# Tuning an antibody Fv against a DUF951 protein

Target, a DUF951 domain-containing protein from Tissierellia: MKILKYFEGEIVTLKKPHACGENRWKILKKGVDVKLQCEECGKIVSLERIEFERRIRRILLDTGKWIAIVNRE

Starting Fv (chains numbered sequentially; H: marks heavy, L: light, and target residues have no prefix): VH: EVQLLESGGGLVQPGGSLRLSCAASGFPFEFSTMNWVRQAPGKGLEWVSSISGRGSLTYYADSLKGRFTISRDNSKNTLYLQMNSLRAEDTAVYYCARERELSLYIWGQGTLVTVSS VL: QSVLTQPPSASGTPGQRVTISCTGTSSNKFRTSTFSWYQQLPGTAPKLLIYGNNIRASGVPNRFSGSKSGTSASLAISGLRSEDFADYYCGTFDVSTLSTVFGGGTRLEIK

In silico complex, binder last:
């Protein structure tokens, strides 16, 4: 229903942190699949866009503030 | 406002070392991927290195052959480039740049490094 | 050698429209890449004009536009002005190497 707004290079959190403990993920590519990189250990994962959108929780604004992705204008 | 101010450039002999600094203000430095880019006189832009916001992920151009080290001190909002074993071909203006949306959104004014006998 | 090829120069007259191309040498890797464009006025630092293939950076006039077709990106400048005399660089983030790549640059002259 709601179109989520996010762009390549932005940092997001997911429902579960990476096994290394980090939950900051940099969006490297936005296509049919979304490629994400863990900001601590560098692990890259690919998720289908639908699955990524089910798991994303917060996004970092340019101001340094984290907001829920559904509130991103 | 967003500012990046490079310093530490100068004249150095081949084989020498130099440490560049980039003071940052006006944005969340600790979450921002930072980059160094250089430009030799009369030449194009050459990407040098990048570092993640936490400082745990670093990347370098192959041409550097392990001679340069990027680092950051988030408590001082400062980016560094340690340059060792300098060569004449390292002569360039060195820019720090803030990455946003996988592009280099804000650039400093640059600091000149001259490697010459 | 840059993997992004730009013409070394371009020219136009005031009021004209000019385009500057940027073509990746490896078609597979650049087919899904997003491109950025930078302007460097004489004696100054580069400035971001376009990111995300076609999004203008804050404060960039709408006479600057970007587009992408396949592995090629283009910067278009309409209504050329004398202050557009600069070097223009394309760039992209290469996901395979996790590094930024620049084209060789295009010197735009206003005649």
């Amino acid at each position: 229903m709601k179109i989520l707004k996010y762009f390549e290079g932005e940092i997001v959190t997911l429902k579960k942190p990476h096994a290394c403990g980090e939950n900051r993920w940099k969006i490297l590519k936005k296509g049919v699949d979304v490629k994400l990189q863990c900001e601590e250990c560098g692990k890259i994962v690919s998720l289908e866009r639908i699955e990524f959108e089910r798991r994303i929780r917060r996004i970092l604004l340019d101001t340094g503030k984290w907001i829920a992705i559904v509130n991103r204008e | 406002e967003v500012q990046l101010l490079e310093s530490g450039g100068g004249l150095v002999q081949p084989g020498g070392s130099l440490r560049l600094s980039c003071a940052a203000s006006g944005f969340p430095f600790e979450f921002s991927t930072m980059n160094w880019v250089r430009q030799a006189p009369g030449k194009g832009l050459e990407w040098v290195s990048s570092i993640s916001g936490r400082g745990s992920l670093t990347y370098y151009a192959d041409s550097l052959k392990g001679r340069f080290t990027i680092s950051r001190d988030n408590s001082k909002n400062t980016l560094y480039l340690q340059m060792n074993s300098l060569r004449a071909e390292d002569t360039a203006v060195y820019y720090c740049a803030r990455e946003r949306e996988l592009s280099l959104y804000i650039w400093g004014q640059g600091t000149l490094v001259t490697v010459s006998s | 050698q840059s993997v992004l090829t730009q013409p070394p120069s371009a020219s136009g007259t005031p009021g004209q429209r000019v385009t500057i191309s940027c073509t990746g040498t490896s078609s597979n890797k650049f087919r899904t890449s997003t491109f950025s464009w930078y302007q460097q006025l004489p004696g100054t630092a580069p400035k971001l004009l376009i990111y995300g293939n076609n999004i203008r950076a804050s404060g960039v006039p709408n006479r600057f536009s970007g587009s992408k077709s396949g592995t090629s990106a283009s910067l278009a400048i309409s209504g050329l002005r004398s202050e557009d005399f600069a070097d223009y660089y394309c760039g992209t983030f290469d996901v395979s190497t996790l590094s930024t790549v620049f084209g060789g640059g295009t010197r735009l002259e206003i005649k």

The structures and binding effects described here may be plausible, but all are computed, not measured.

## CDR-H2 and the surrounding loops

Step 1. Would a variant with H:Glu30Asp, H:Arg54Glu and H:Tyr59Phe lose grip on the target?

Prediction: Yes, its grip loosens greatly. Originally, H:Arg54 forms a salt bridge with Glu22, H:Tyr59 hydrogen-bonds to Gln37, and H:Glu30 grazes Arg24. Reversing the charge and removing the hydroxyl could break both bonds, but the variant cannot be placed reliably. The parent sequence, meaning the best design so far, remains the starting Fv.

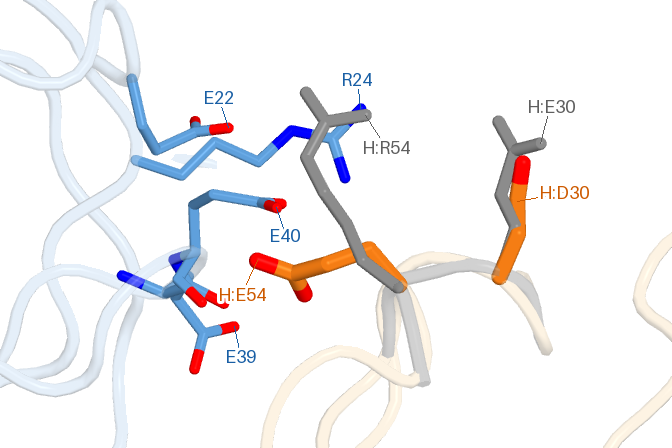
H:Arg54Glu and H:Glu30Asp overlaid on the parent pose near Glu22 and Arg24, with old side chains gray, new ones orange and target residues blue. Each close-up shows one of several predicted models, with close polar atoms joined by dashes; the description keeps to bonds found in a majority of the models.

Step 2. Is H:Leu102Met better, worse or the same for binding?

Prediction: Worse. Methionine rests against Glu8, Gly9 and Leu28, as leucine does at this CDR-H3 position, but L:Phe93 loses contact with Leu28. The longer, more flexible side chain may disturb this shared packing.

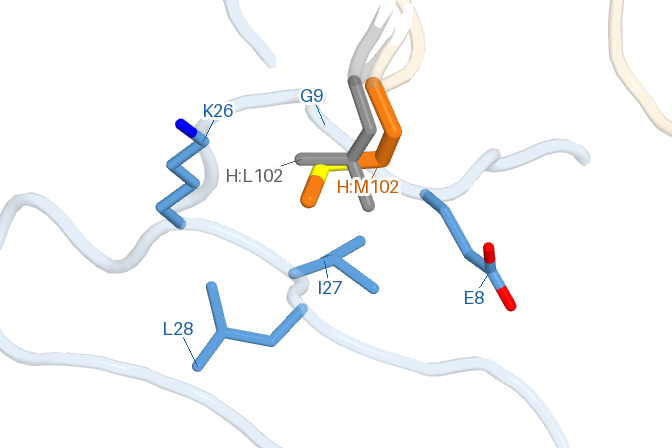
H:Leu102Met beside target Glu8, Gly9 and Leu28.

Step 3. Where does L:Leu98Asp stand relative to the parent sequence?

Prediction: Far behind. This CDR-L3 leucine lies against Ile44, whereas aspartate only brushes Gln37. L:Val95 reaches Leu28, but L:Phe93 leaves it and L:Thr32 loses its hydrogen bond to Lys29. A short, charged side chain probably suits the nonpolar Ile44 surface poorly.

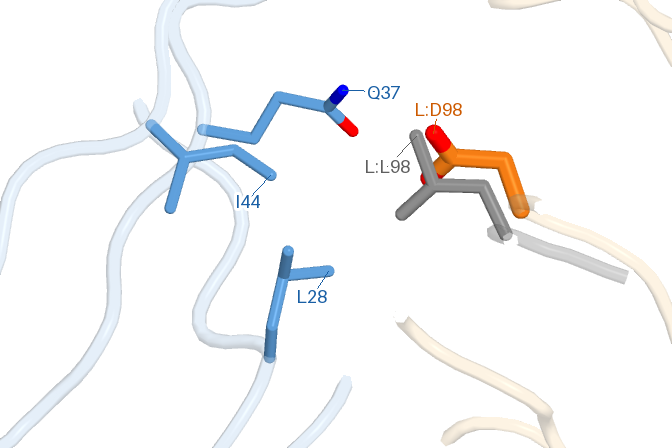
L:Leu98Asp with target Leu28, Gln37 and Ile44.

Step 4. Does H:Pro28Asp make the binder stickier?

Prediction: No, much less sticky. The CDR-H1 proline sits along Asp62, Thr63 and Gly64, while aspartate keeps only Gly64. The salt bridge from H:Arg98 to Asp62 also disappears. Placing an acid near Asp62 may repel this target loop.

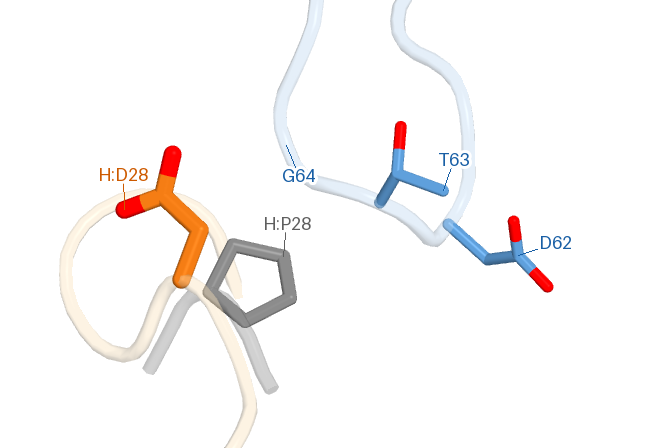
H:Pro28Asp beside target Asp62, Thr63 and Gly64.

Step 5. Would H:Phe31Pro, H:Gly53Ser and H:Leu102Gly together loosen the binder's hold?

Prediction: Yes, greatly. H:Pro31 keeps Leu60 but gives up Arg24, and H:Gly102 trades packing against Glu8, Gly9 and Leu28 for a backbone hydrogen bond with Glu8. H:Ser53 adds hydrogen bonds to Arg24 and Glu39, and H:Glu101 pairs with Arg72. These polar gains apparently cannot replace the lost packing, though no single substitution can be blamed.

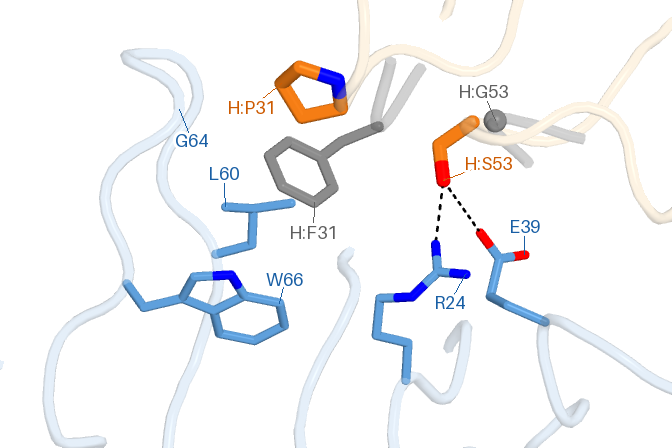
H:Phe31Pro and H:Gly53Ser with target Arg24, Glu39 and Leu60.

Step 6. Does H:Leu57Phe bind better than the parent sequence, worse or the same?

Prediction: Worse. The CDR-H2 leucine covers Glu39, Cys41 and Gly42, and phenylalanine extends this to Gln37 and Glu40. The contacts do not explain the decline; touching more of the target need not mean fitting it better.

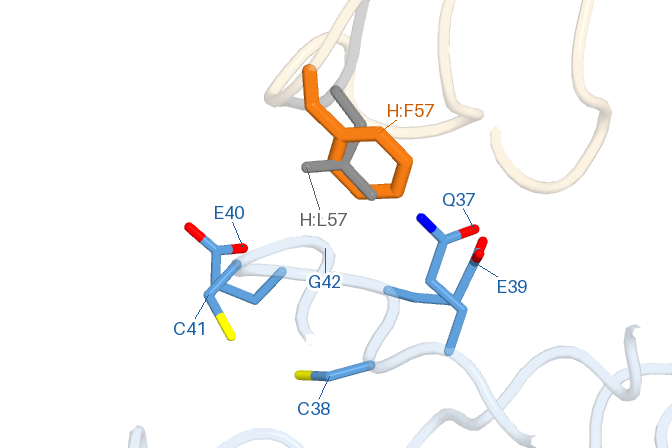
H:Leu57Phe along the target stretch from Gln37 to Gly42.

Step 7. Where does H:Gly53Val place against the parent sequence?

Prediction: Behind it. Glycine skims Glu39, and valine adds only glancing contact with Ile11 and Arg24. Nearby, H:Phe31 shifts from Arg24 to Gly64, H:Pro28 leaves Asp62, and H:Ser56 rearranges its hydrogen bonds. A branched side chain here in CDR-H2 may unsettle its neighbors.

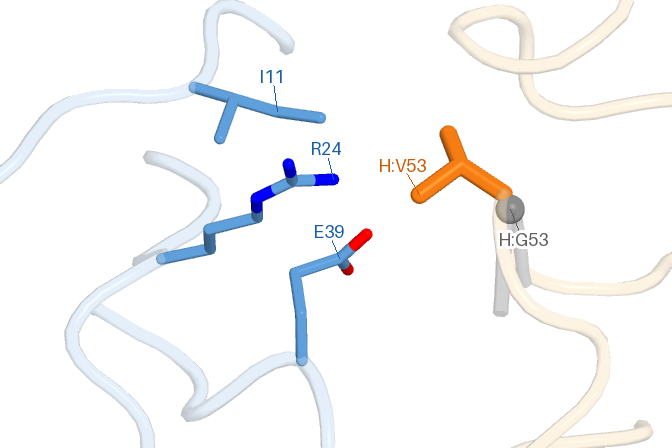
H:Gly53Val with target Ile11, Arg24 and Glu39.

## CDR-H3 and its partners

Step 8. Does H:Glu101Arg make the still unchanged starting Fv stickier?

Prediction: Yes, stickier. The CDR-H3 glutamate sits close to the like-charged Glu10. Arginine instead forms a salt bridge with Glu10 and lies against both it and Phe7. Relieving repulsion and adding packing probably outweigh its proximity to the positive Arg72. H:Glu101Arg joins the parent sequence.

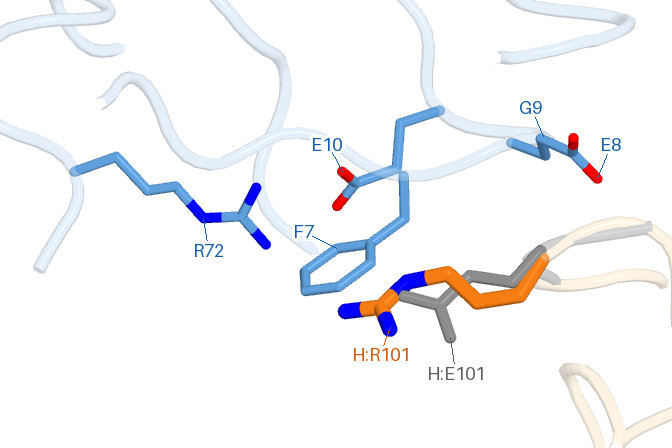
H:Glu101Arg with target Phe7, Glu10 and Arg72.

Step 9. If H:Ser52Leu, H:Arg54Trp and H:Ser56Asp were added, would the binder lose grip?

Prediction: Yes, a great deal. In the parent, H:Ser52 grazes Glu39, H:Arg54 pairs with Glu22, and H:Ser56 hydrogen-bonds to the backbone of Glu39 and Glu40. No dependable structure emerges for the variant, but making CDR-H2 bulkier and more negative plausibly conflicts with this acidic patch.

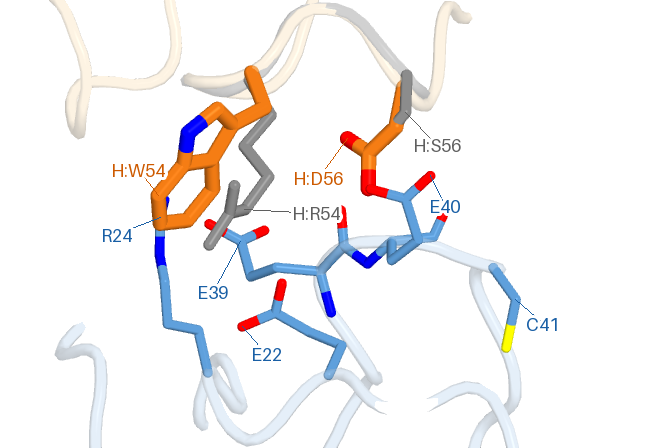
H:Arg54Trp and H:Ser56Asp overlaid on the parent pose near target Glu22, Arg24, Glu39 and Glu40.

Step 10. Is the combination of H:Arg100Glu, H:Arg101His and L:Phe93Trp better, worse or the same?

Prediction: Far worse. Glutamate at H:100 forfeits the salt bridge to Asp62 and scarcely reaches it. Histidine at H:101 loses the bridge to Glu10 and only skims Phe7, Glu8 and Gly9. Tryptophan preserves the contact of L:Phe93 with Leu28, so the missing arginines are the likelier, though unproven, cause.

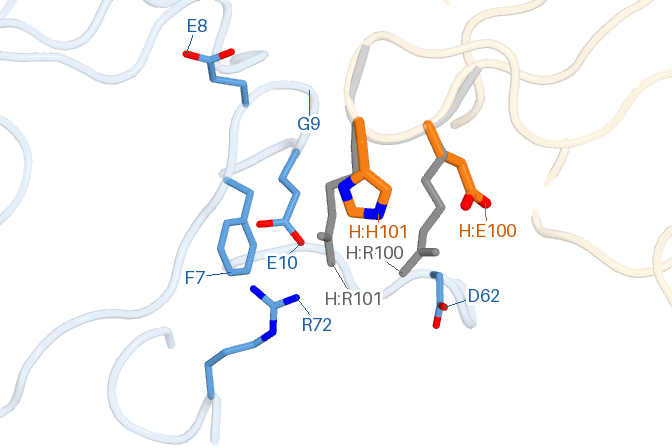
H:Arg101His and H:Arg100Glu with target Phe7, Glu10 and Asp62.

Step 11. Where does H:Leu102Phe stand relative to the parent sequence?

Prediction: Behind. The ring retains leucine's contacts with Glu8, Gly9 and Leu28 and adds Lys26, while H:Arg98 gains a hydrogen bond to the Asp62 backbone. However, L:Leu98 comes away from Ile44, so accommodating the ring may cost light-chain packing.

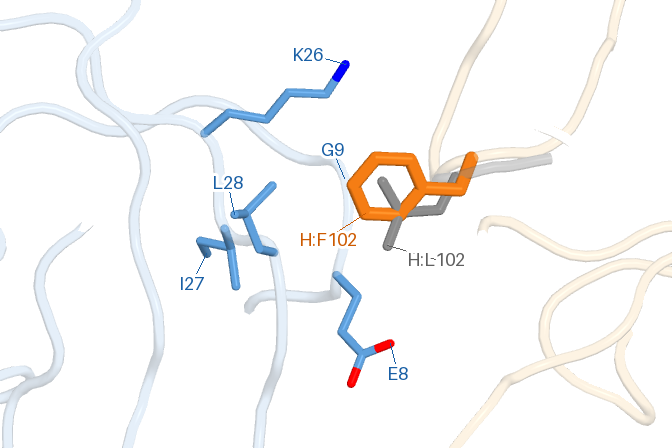
H:Leu102Phe beside target Glu8, Gly9, Lys26 and Leu28.

Step 12. Do H:Gly53Ala, H:Leu102Phe and L:Ile55Glu together make the binder stickier?

Prediction: Yes, stickier. H:Phe102 again adds Lys26. H:Ala53 lightly touches Arg24 as well as Glu39, and L:Glu55 in CDR-L2 brushes Phe7, where isoleucine has no lasting contact. H:Ser56 switches its hydrogen bond from the backbone of Glu40 to the side chain, H:Arg98 bonds to the Asp62 backbone, and H:Arg101 loses its salt bridge but keeps its packing.

Since H:Leu102Phe alone fares worse, the gain seems to need one or both companions, though their faint contacts do not reveal why. All three substitutions enter the parent sequence.

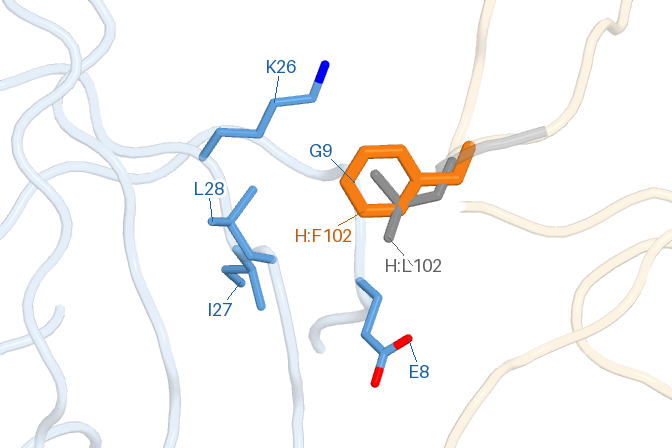
H:Leu102Phe in the combined variant, with target Glu8, Gly9, Lys26 and Leu28.

## Light-chain contacts and the heavy-chain loops

Step 13. Would L:Phe93Gly cost the binder its grip?

Prediction: Yes, its grip slackens sharply. The CDR-L3 phenylalanine rests on Leu28, while glycine makes no sustained target contact. A new salt bridge between H:Arg100 and Glu10 does not compensate. Removing the ring probably leaves a gap and makes the loop more flexible.

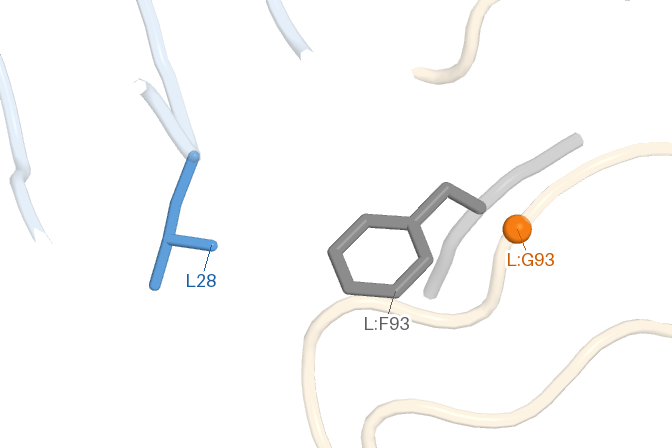
L:Phe93Gly and target Leu28.

Step 14. Is a variant with H:Arg54Ser, H:Leu57Glu and H:Arg100Ile better, worse or the same?

Prediction: Much worse. It removes the arginines that pair with Glu22 and Asp62, and puts an acid where leucine meets Glu39 and Gly42. Its position on the target is uncertain, so a poorer charge match is only a reasonable inference.

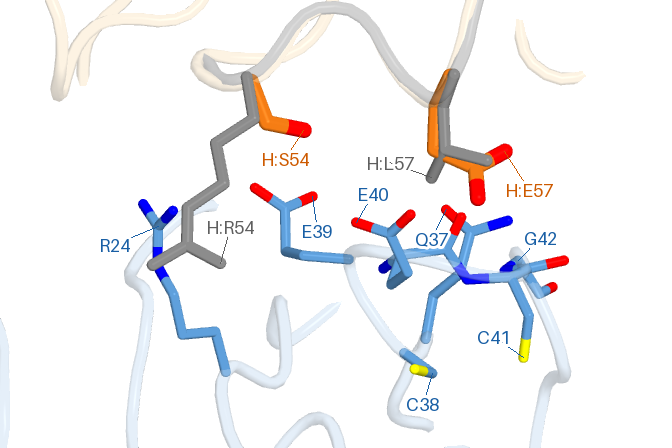
H:Leu57Glu and H:Arg54Ser overlaid on the parent pose near target Arg24, Glu39 and Gly42.

Step 15. Where do H:Leu57Pro, H:Arg101Asn and H:Phe102Ile leave the binder relative to the parent sequence?

Prediction: Far behind. Proline keeps Gly42 but loses Glu39, asparagine merely grazes the Phe7 and Glu10 surface that arginine covers, and isoleucine gives up Lys26 and Leu28. H:Ser56 also releases Glu40. This widespread loss probably outweighs the restored H:Arg98 salt bridge to Asp62 and L:Leu98 contact with Ile44.

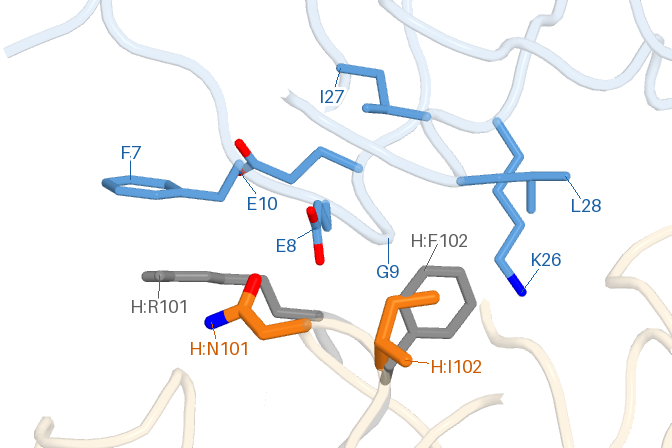
H:Phe102Ile and H:Arg101Asn with target Phe7, Glu10, Lys26 and Leu28.

Step 16. Does L:Phe93Ile make the binder stickier?

Prediction: No, less sticky. Isoleucine is hydrophobic, yet it fails to maintain phenylalanine's contact with Leu28. The setback is smaller than with glycine, suggesting that some bulk helps but reaching Leu28 takes a larger side chain.

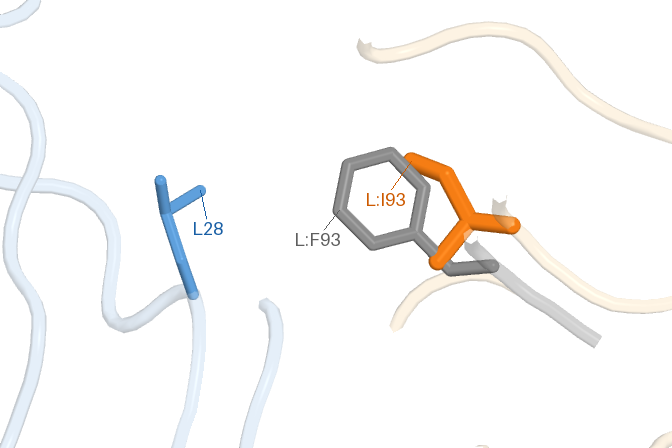
L:Phe93Ile and target Leu28.

Step 17. If L:Thr32Ser were made, would the binder lose grip?

Prediction: No, its grip stays about the same. Serine keeps a hydrogen bond from CDR-L1 to Lys29, although threonine's additional backbone bond is absent. The methyl group appears dispensable. The parent sequence retains threonine.

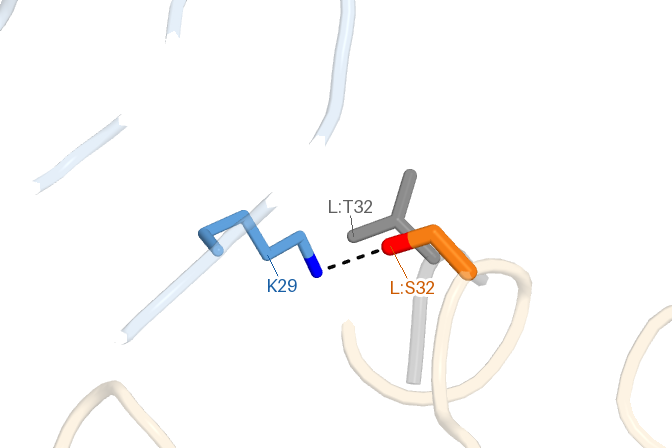
L:Thr32Ser and target Lys29.

## The whole interface

The best design comes from step 12 and carries H:Gly53Ala, H:Glu101Arg, H:Leu102Phe and L:Ile55Glu. It is predicted to bind far better than the starting Fv, and its interface is modelled with confidence.

Final Fv: VH: EVQLLESGGGLVQPGGSLRLSCAASGFPFEFSTMNWVRQAPGKGLEWVSSISARGSLTYYADSLKGRFTISRDNSKNTLYLQMNSLRAEDTAVYYCARERRFSLYIWGQGTLVTVSS VL: QSVLTQPPSASGTPGQRVTISCTGTSSNKFRTSTFSWYQQLPGTAPKLLIYGNNERASGVPNRFSGSKSGTSASLAISGLRSEDFADYYCGTFDVSTLSTVFGGGTRLEIK

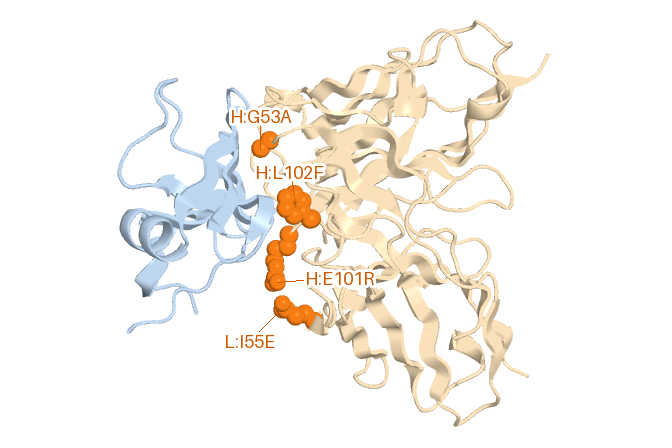
The final complex, with the target pale blue, the binder pale orange and the substituted side chains as orange spheres.

The predictions favor arginine facing the target's acids. The clearest case is H:101, beside Phe7 and Glu10, where the substitution helps on its own. H:Arg54 at Glu22 and H:Arg100 at Asp62 also look worth keeping, although they are changed only in combinations.

They also favor well-fitted nonpolar side chains: phenylalanine at L:93 against Leu28, proline at H:28 against Thr63 and Gly64, leucine at H:57 against Glu39 and Gly42, and leucine at L:98, even though its Ile44 contact comes and goes. H:53 does best small, and phenylalanine at H:102 is favored only in the company of H:Ala53 and L:Glu55. Either threonine or serine serves at L:32. The final model also retains H:Phe31 on Leu60 and polar links from H:Thr33 and H:Glu99 to Lys26, H:Ser56 to Glu40, H:Tyr59 to Gln37 and L:Thr34 to Glu8, none tested individually.

The predictions argue against acids at H:28 or L:98, a more negative CDR-H2, a smaller side chain at L:93, and adding bulk merely to touch more of the target.